# Designing a minibinder for a YARHG domain

A phenylalanine sits on a loop of the YARHG domain-containing protein from Ciceribacter, offering a broad aromatic ring for a helix to lean on. Our starting design, a 92-residue minibinder, lays its first helix along it.

Target sequence, possibly a single domain of the protein: MLTIVVPLCAVTSEQVFAQDYDRMSCDELWYERNAIYAAKGYCFKTDRARSVFGRACFPPFGKLTRNETQRVNLIEQWERYYGCR

Starting binder: GKEEELVKKIYEEFTDFMKAVAKLRSSKARRKIKTGKPTLSDEEKELAKKLKSEVKSFKESDLYKELKKYDGDEAKELREFIEDIEEFLKEQ

Folding the sequences together gives this model.
């Protein structure tokens, strides 16, 4: 039933960037996770994050959407699987 | 207080500027990870030039002069953030 077609593509247009997490090093996974926060203005405090992303720190100050939270959780699962720091 | 209101106003008015700087930093870092060379594209270098001019203009503004009157933690952190941005942009 699709008299008005809501394409599955529109539902899947939620982008899952950097789909090859299972091929990334710990540094790449760390970068990808924190890049999500940086794009949302997270206020970085650690020297490592600041050296890479600066302080970032703009609204919404690292508040993630549901989809962004799911991506962060997936990346964290791979970090745990590899035993990253 | 008045310091907190000023700091909030600055963050709100300069959100797009701060986002653009964050995008440049992320792009440079991604390029270093992918290629070993932490460089910007020609288009990104032009944006960095524009942002460099914008931070210079902001530091001459009445809003920034007012920010300098406060010694609280929020005002100091924001001034340090502005200086960090300016330093990053000088390197590009």
């Amino acid at each position: 039933m699709l008299t008005i077609v809501v394409p599955l593509c529109a539902v899947t247009s939620e982008q899952v960037f950097a789909q090859d997490y299972d091929r990334m090093s710990c540094d790449e996974l760390w970068y990808e996770r924190n890049a999500i926060y940086a794009a949302k203005g997270y206020c970085f405090k650690t020297d490592r994050a600041r050296s890479v992303f600066g302080r970032a720190c703009f609204p919404p100050f690292g508040k993630l959407t549901r989809n962004e939270t799911q991506r962060v959780n997936l990346i964290e699962q791979w970090e745990r699987y590899y035993g990253c720091r | 207080g008045k310091e907190e209101e000023l700091v909030k106003k600055i963050y709100e008015e300069f959100t797009d500027f701060m986002k653009a700087v964050a995008k440049l930093r992320s792009s440079k870092a991604r390029r270093k990870i992918k290629t070993g060379k932490p460089t910007l594209s020609d288009e990104e270098k032009e944006l960095a030039k524009k942002l460099k001019s914008e931070v210079k203009s902001f530091k001459e503004s009445d809003l920034y002069k007012e920010l300098k009157k406060y010694d609280g933690d929020e005002a100091k952190e924001l001034r340090e953030f502005i200086e960090d941005i300016e330093e990053f942009l000088k390197e590009q």

That ring is the target's Phe58. Binder helix 1 runs past it toward the target's Phe53 and Tyr31, while helix 4 meets the target loop at Arg55, Ala56 and Cys57.

Every structure and effect on binding here comes from computation, not experiment. Each trial mutates the reference, meaning the best binder so far.

## Helix 1 and the aromatic surface

Trial 1 makes Lys19Val and Ala22Trp, at positions that both rest against the target's Phe58. The pair is predicted to diminish binding greatly. No reliable bound arrangement emerges, so crowding by the tryptophan is only a guess.

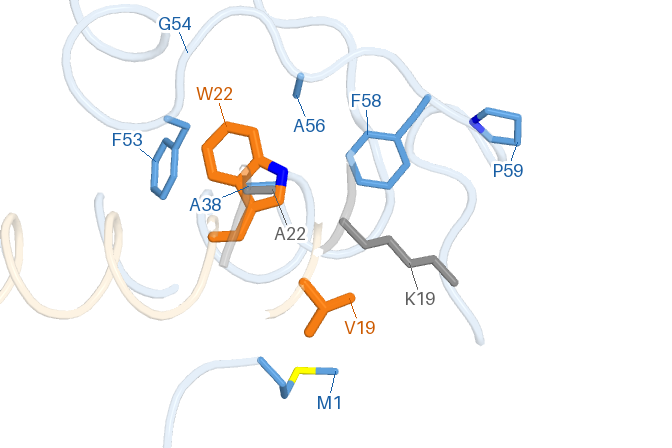
Ala22Trp and Lys19Val near target Phe53, Phe58 and Pro59, with old side chains in gray, new ones in orange and target residues in blue. Each close-up shows one of several predicted models, with close polar atoms joined by dashes; the description keeps to bonds found in a majority of the models.

Trial 2 combines Met18Ala and Ser26Ile. The methionine touches target Phe58, while the serine touches target Phe53 and makes a backbone hydrogen bond to Tyr31. These mutations are predicted to boost binding, and both enter the reference. Ala18 still meets Phe58, and Ile26 reaches the target's Ala35, Ala38 and Ala39 as well as Phe53. A branched hydrocarbon plausibly suits this nonpolar patch better than a hydroxyl does, though neither mutation is tested alone.

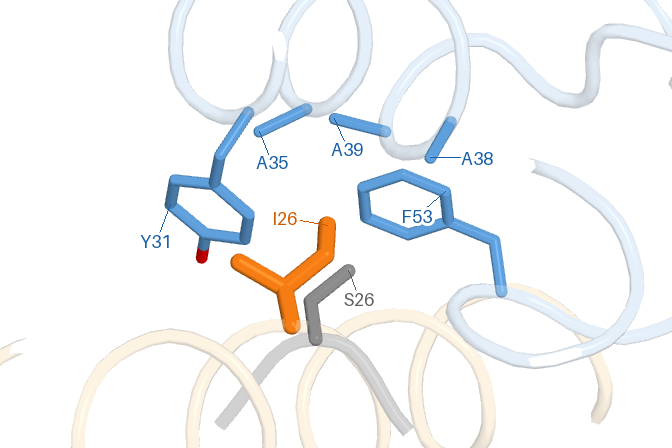
Ser26Ile among target Tyr31, Ala35, Ala38, Ala39 and Phe53.

Trial 3 pairs Lys19Met, beside target Phe58, with Ile85His, where helix 4 lies against target Ala56. The prediction is sharply diminished binding. Met19 stays on Phe58, but His85 only grazes Ala56, and binder Tyr11 loses target Phe61. A polar ring may be a poor substitute for isoleucine against alanine's methyl group.

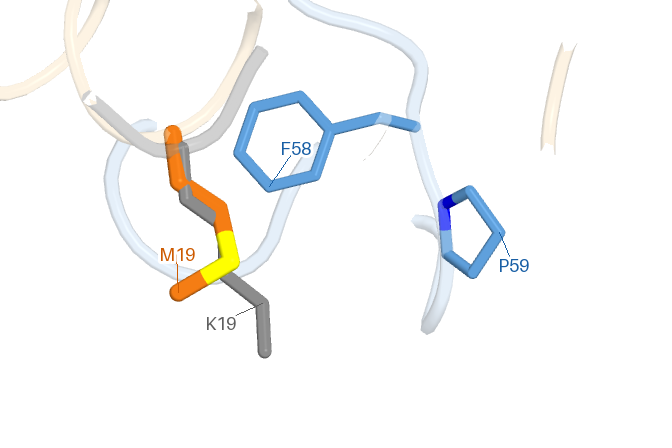
Lys19Met beside target Phe58 and Pro59.

Trial 4 introduces Ala18Asn and Ala29Pro. The first alanine contacts target Phe58, and the second just brushes target Val52. Binding is predicted to diminish greatly, and the complex cannot be modelled with confidence. Proline may disrupt helix 1, or asparagine may be too polar for its aromatic neighbor.

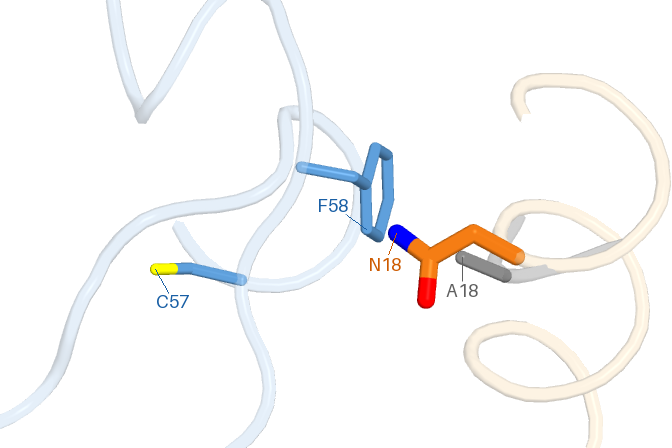
Ala18Asn, overlaid on the reference's pose, near target Cys57 and Phe58.

Trial 5 makes Lys19Arg and Arg25Gln. Lys19 lies on target Phe58, while Arg25 covers target Phe53 and Gly54 and hydrogen-bonds to the Phe53 backbone. Together they are predicted to diminish binding. Arg19 adds a hydrogen bond to the backbone of target Pro59, but Gln25 retains only its packing against Phe53. Among other shifts, binder Asp84 lets go of target Arg55. The losses seem to outweigh the gains.

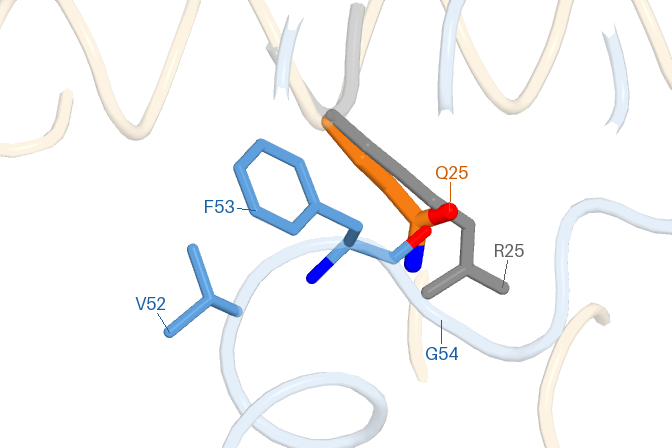
Arg25Gln next to target Val52, Phe53 and Gly54.

Trial 6 tests Ile33Lys alone, replacing a side chain nestled against the target's Glu28 and Tyr31. It is predicted to diminish binding severely, leaving no dependable model of the complex. Although lysine might seem a good partner for Glu28, nonpolar contact with Tyr31 probably matters more.

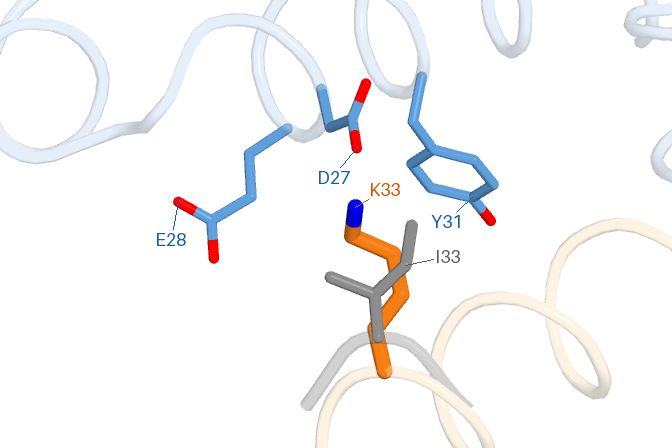
Ile33Lys with target Asp27, Glu28 and Tyr31.

## Along helix 4

Trial 7 makes Leu78Lys, at a position with no consistent target contact. The mutation is predicted to boost binding and joins the reference. Lysine finds no lasting partner on the target either, so contacts do not explain the gain.

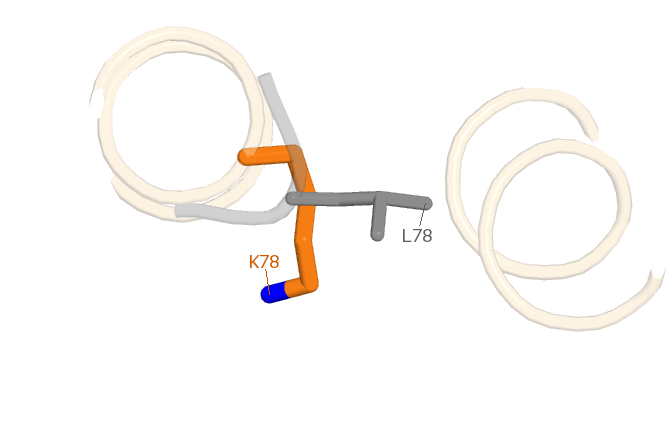
Leu78Lys, with no target residue near enough to show.

Trial 8 combines Glu80Thr and Ile85Leu. The glutamate forms a salt bridge with target Arg55, and the isoleucine touches target Ala56. Predicted binding is essentially unchanged, so the reference stays. Thr80 hardly reaches Arg55, while Leu85 preserves the Ala56 contact. The salt bridge looks dispensable, unless leucine compensates for it.

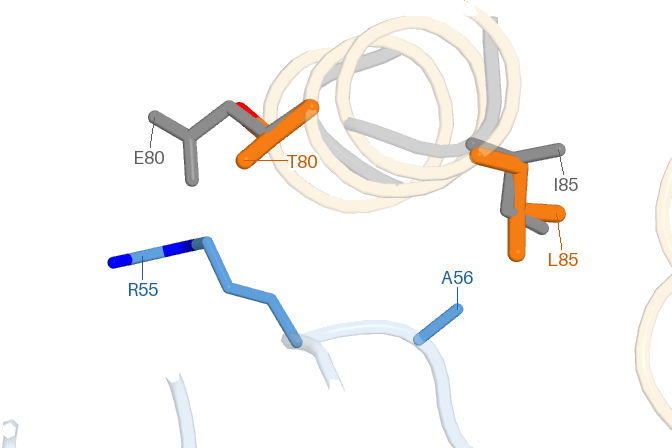
Ile85Leu and Glu80Thr beside target Arg55 and Ala56.

## Between the target's Tyr31 and Pro59

Trial 9 makes Ala29Gly, where the alanine now rests on target Tyr31. This is predicted to diminish binding. Glycine scarcely meets the ring, suggesting that even a methyl group provides useful packing. Its flexibility may also loosen the helix.

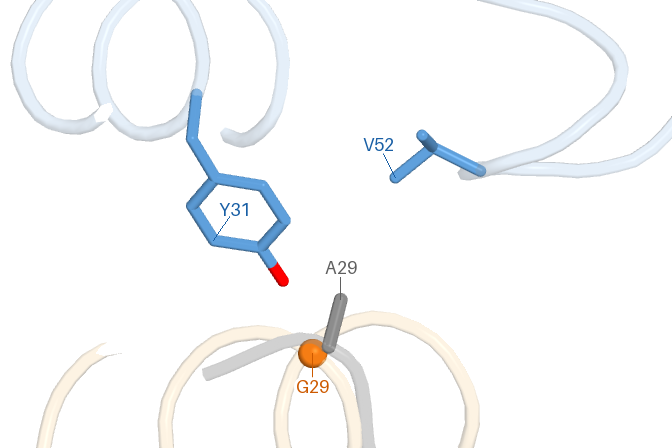
Ala29Gly near target Tyr31 and Val52.

Trial 10 brings Thr15Asp and Arg30Lys. Thr15 skims target Phe58 and Pro59, while Arg30 lies against target Tyr31 and forms a salt bridge with Glu32. A boost in binding is predicted, and both mutations carry forward. Asp15 sits more fully against Phe58 and Pro59. Lys30 keeps Tyr31 without the salt bridge, and binder Tyr11 loses target Phe61. Closer packing at position 15 may offset those losses, but the two mutations cannot be separated.

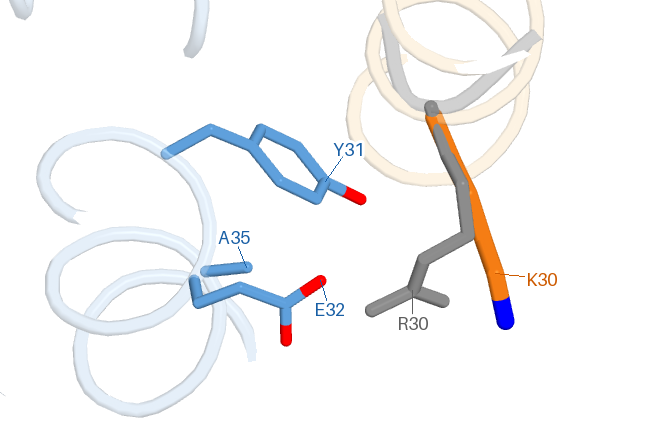
Arg30Lys with target Tyr31, Glu32 and Ala35.

Trial 11 changes two neighbors of target Phe58 through Lys19Ala and Ala22Met. Predicted binding holds about level, and neither is kept. Both new residues touch Phe58, and Met22 also reaches target Ala38 and Phe53. The extra reach may add little, or may balance a cost of shortening Lys19.

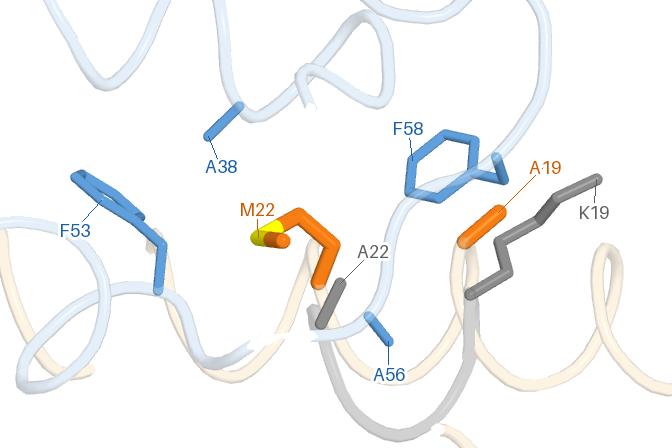
Ala22Met and Lys19Ala among target Ala38, Phe53, Ala56 and Phe58.

Trial 12 couples Ala22Met with Ala29Gly, replacing alanines that contact target Phe58 and Tyr31 respectively. The combination is predicted to diminish binding greatly. Met22 spreads onto target Ala38, Phe53 and Ala56, yet Gly29 only brushes Tyr31, binder Arg25 loses target Gly54, and binder Ile26 loses target Phe53. Glycine already carries a penalty alone, and methionine may compound it by displacing its neighbors.

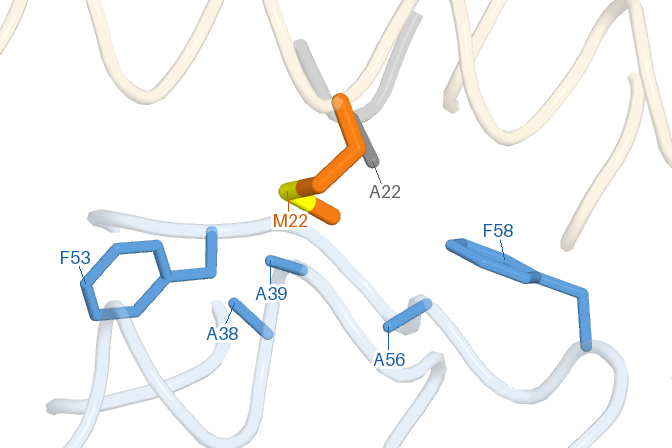
Ala22Met with target Ala38, Ala39, Phe53, Ala56 and Phe58.

## The target loop from Arg55 to Cys57

Trial 13 makes Lys19Val and Phe81Trp. Lys19 touches target Phe58, while Phe81 on helix 4 spans target Arg55, Ala56 and Cys57. Binding is predicted to diminish steeply. Val19 keeps its contact, but Trp81 misses Ala56 and binder Asp15 loses target Pro59. The larger ring may fit the loop poorly, although valine, also present in trial 1, could share the blame.

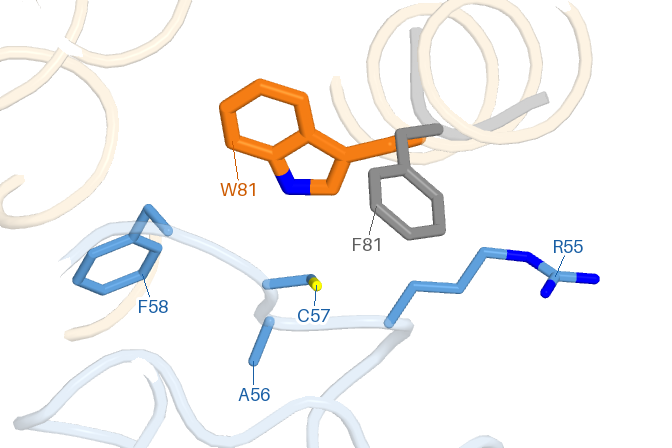
Phe81Trp against target Arg55, Ala56, Cys57 and Phe58.

Trial 14 replaces the same ring through Phe81Gln and adds Asp84Glu, where the aspartate touches target Arg55 and hydrogen-bonds to its backbone. The model predicts diminished binding. Both new residues hydrogen-bond to that backbone, and binder Glu77 gains a salt bridge with Arg55, but Gln81 loses target Cys57. Added polar contacts apparently cannot replace the phenyl ring's fit.

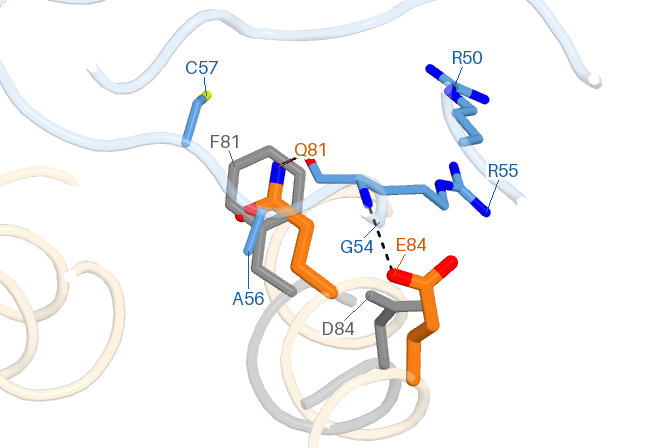
Phe81Gln and Asp84Glu near target Gly54, Arg55, Ala56 and Cys57.

Trial 15 tests Glu77Leu. This glutamate pairs with target Lys45 and Arg50 in the starting design but has no persistent partner in the reference. The mutation is predicted to diminish binding greatly, and the binder's placement becomes uncertain. Contacts offer no explanation, though a negative charge near the target's basic residues may help from a distance.

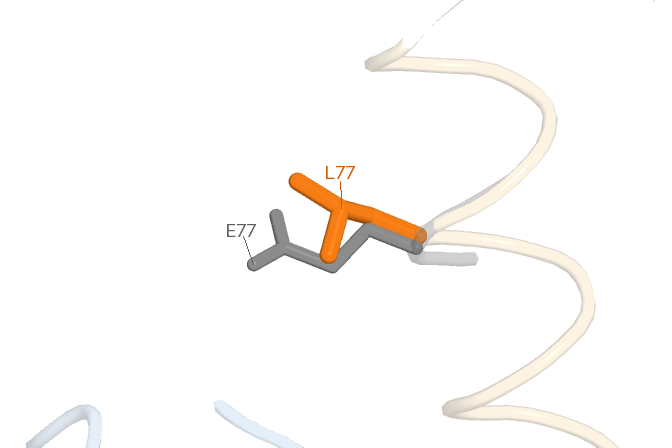
Glu77Leu, overlaid on the reference's pose, with no target residue close enough to draw.

Trial 16 combines Lys78Asp and Phe81Asn. The lysine lightly touches target Cys57, and the phenylalanine covers target Arg55 through Cys57. Strongly diminished binding is predicted. Asp78 makes no stable target contact, and Asn81 retains only Ala56. Lost coverage of the loop is a likely cause, and the charge reversal may contribute.

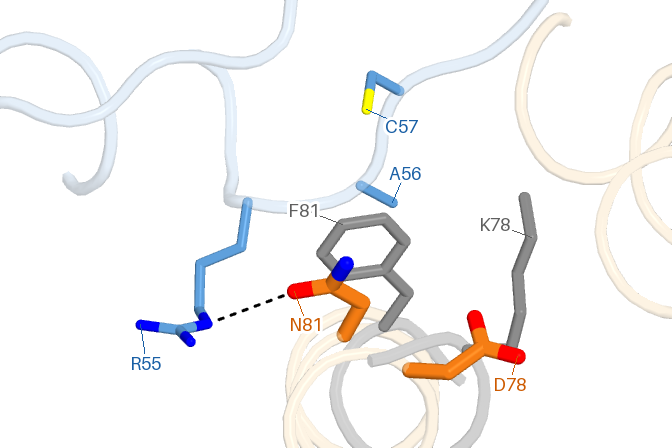
Phe81Asn and Lys78Asp beside target Arg55, Ala56 and Cys57.

## The whole interface

The best design is the reference from trial 10, carrying Thr15Asp, Met18Ala, Ser26Ile, Arg30Lys and Leu78Lys. Together these are predicted to boost binding greatly over the start, with a confidently modelled interface.

Final binder: GKEEELVKKIYEEFDDFAKAVAKLRISKAKRKIKTGKPTLSDEEKELAKKLKSEVKSFKESDLYKELKKYDGDEAKEKREFIEDIEEFLKEQ

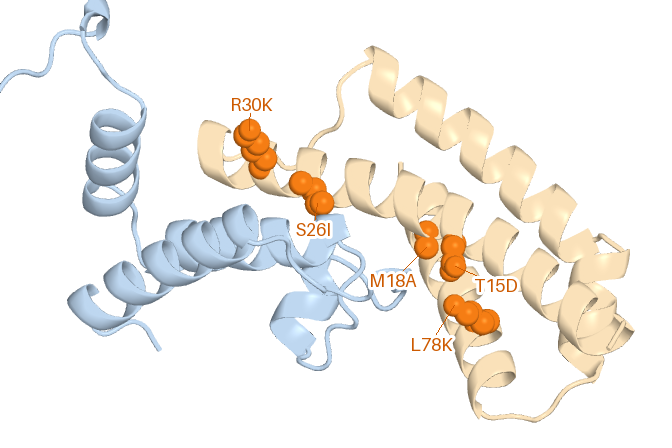
The final complex, with the target in pale blue, the binder in pale orange and side chains that differ from the start as orange spheres.

On binder helix 1, the predictions favor close packing over sheer bulk. Alanines at 18 and 22, together with Asp15 and Lys19, accommodate target Phe58. Arg25 reaches target Phe53 and Gly54, and hydrophobic Ile26 covers the adjacent alanine-rich patch. Target Tyr31 is best served by a methyl group at 29 and a nonpolar side chain at 33, with Lys30 alongside.

On helix 4, they favor phenylalanine at 81 across the target loop, Asp84 at the backbone of target Arg55, and an aliphatic residue at 85 against target Ala56. Glu77 and Lys78 are preferred despite making little direct contact.

They argue against glycine at 29, lysine at 33 and leucine at 77. On the less certain evidence of paired mutations, they also discourage tryptophan at 22, proline at 29, histidine at 85, and larger or polar replacements for Phe81.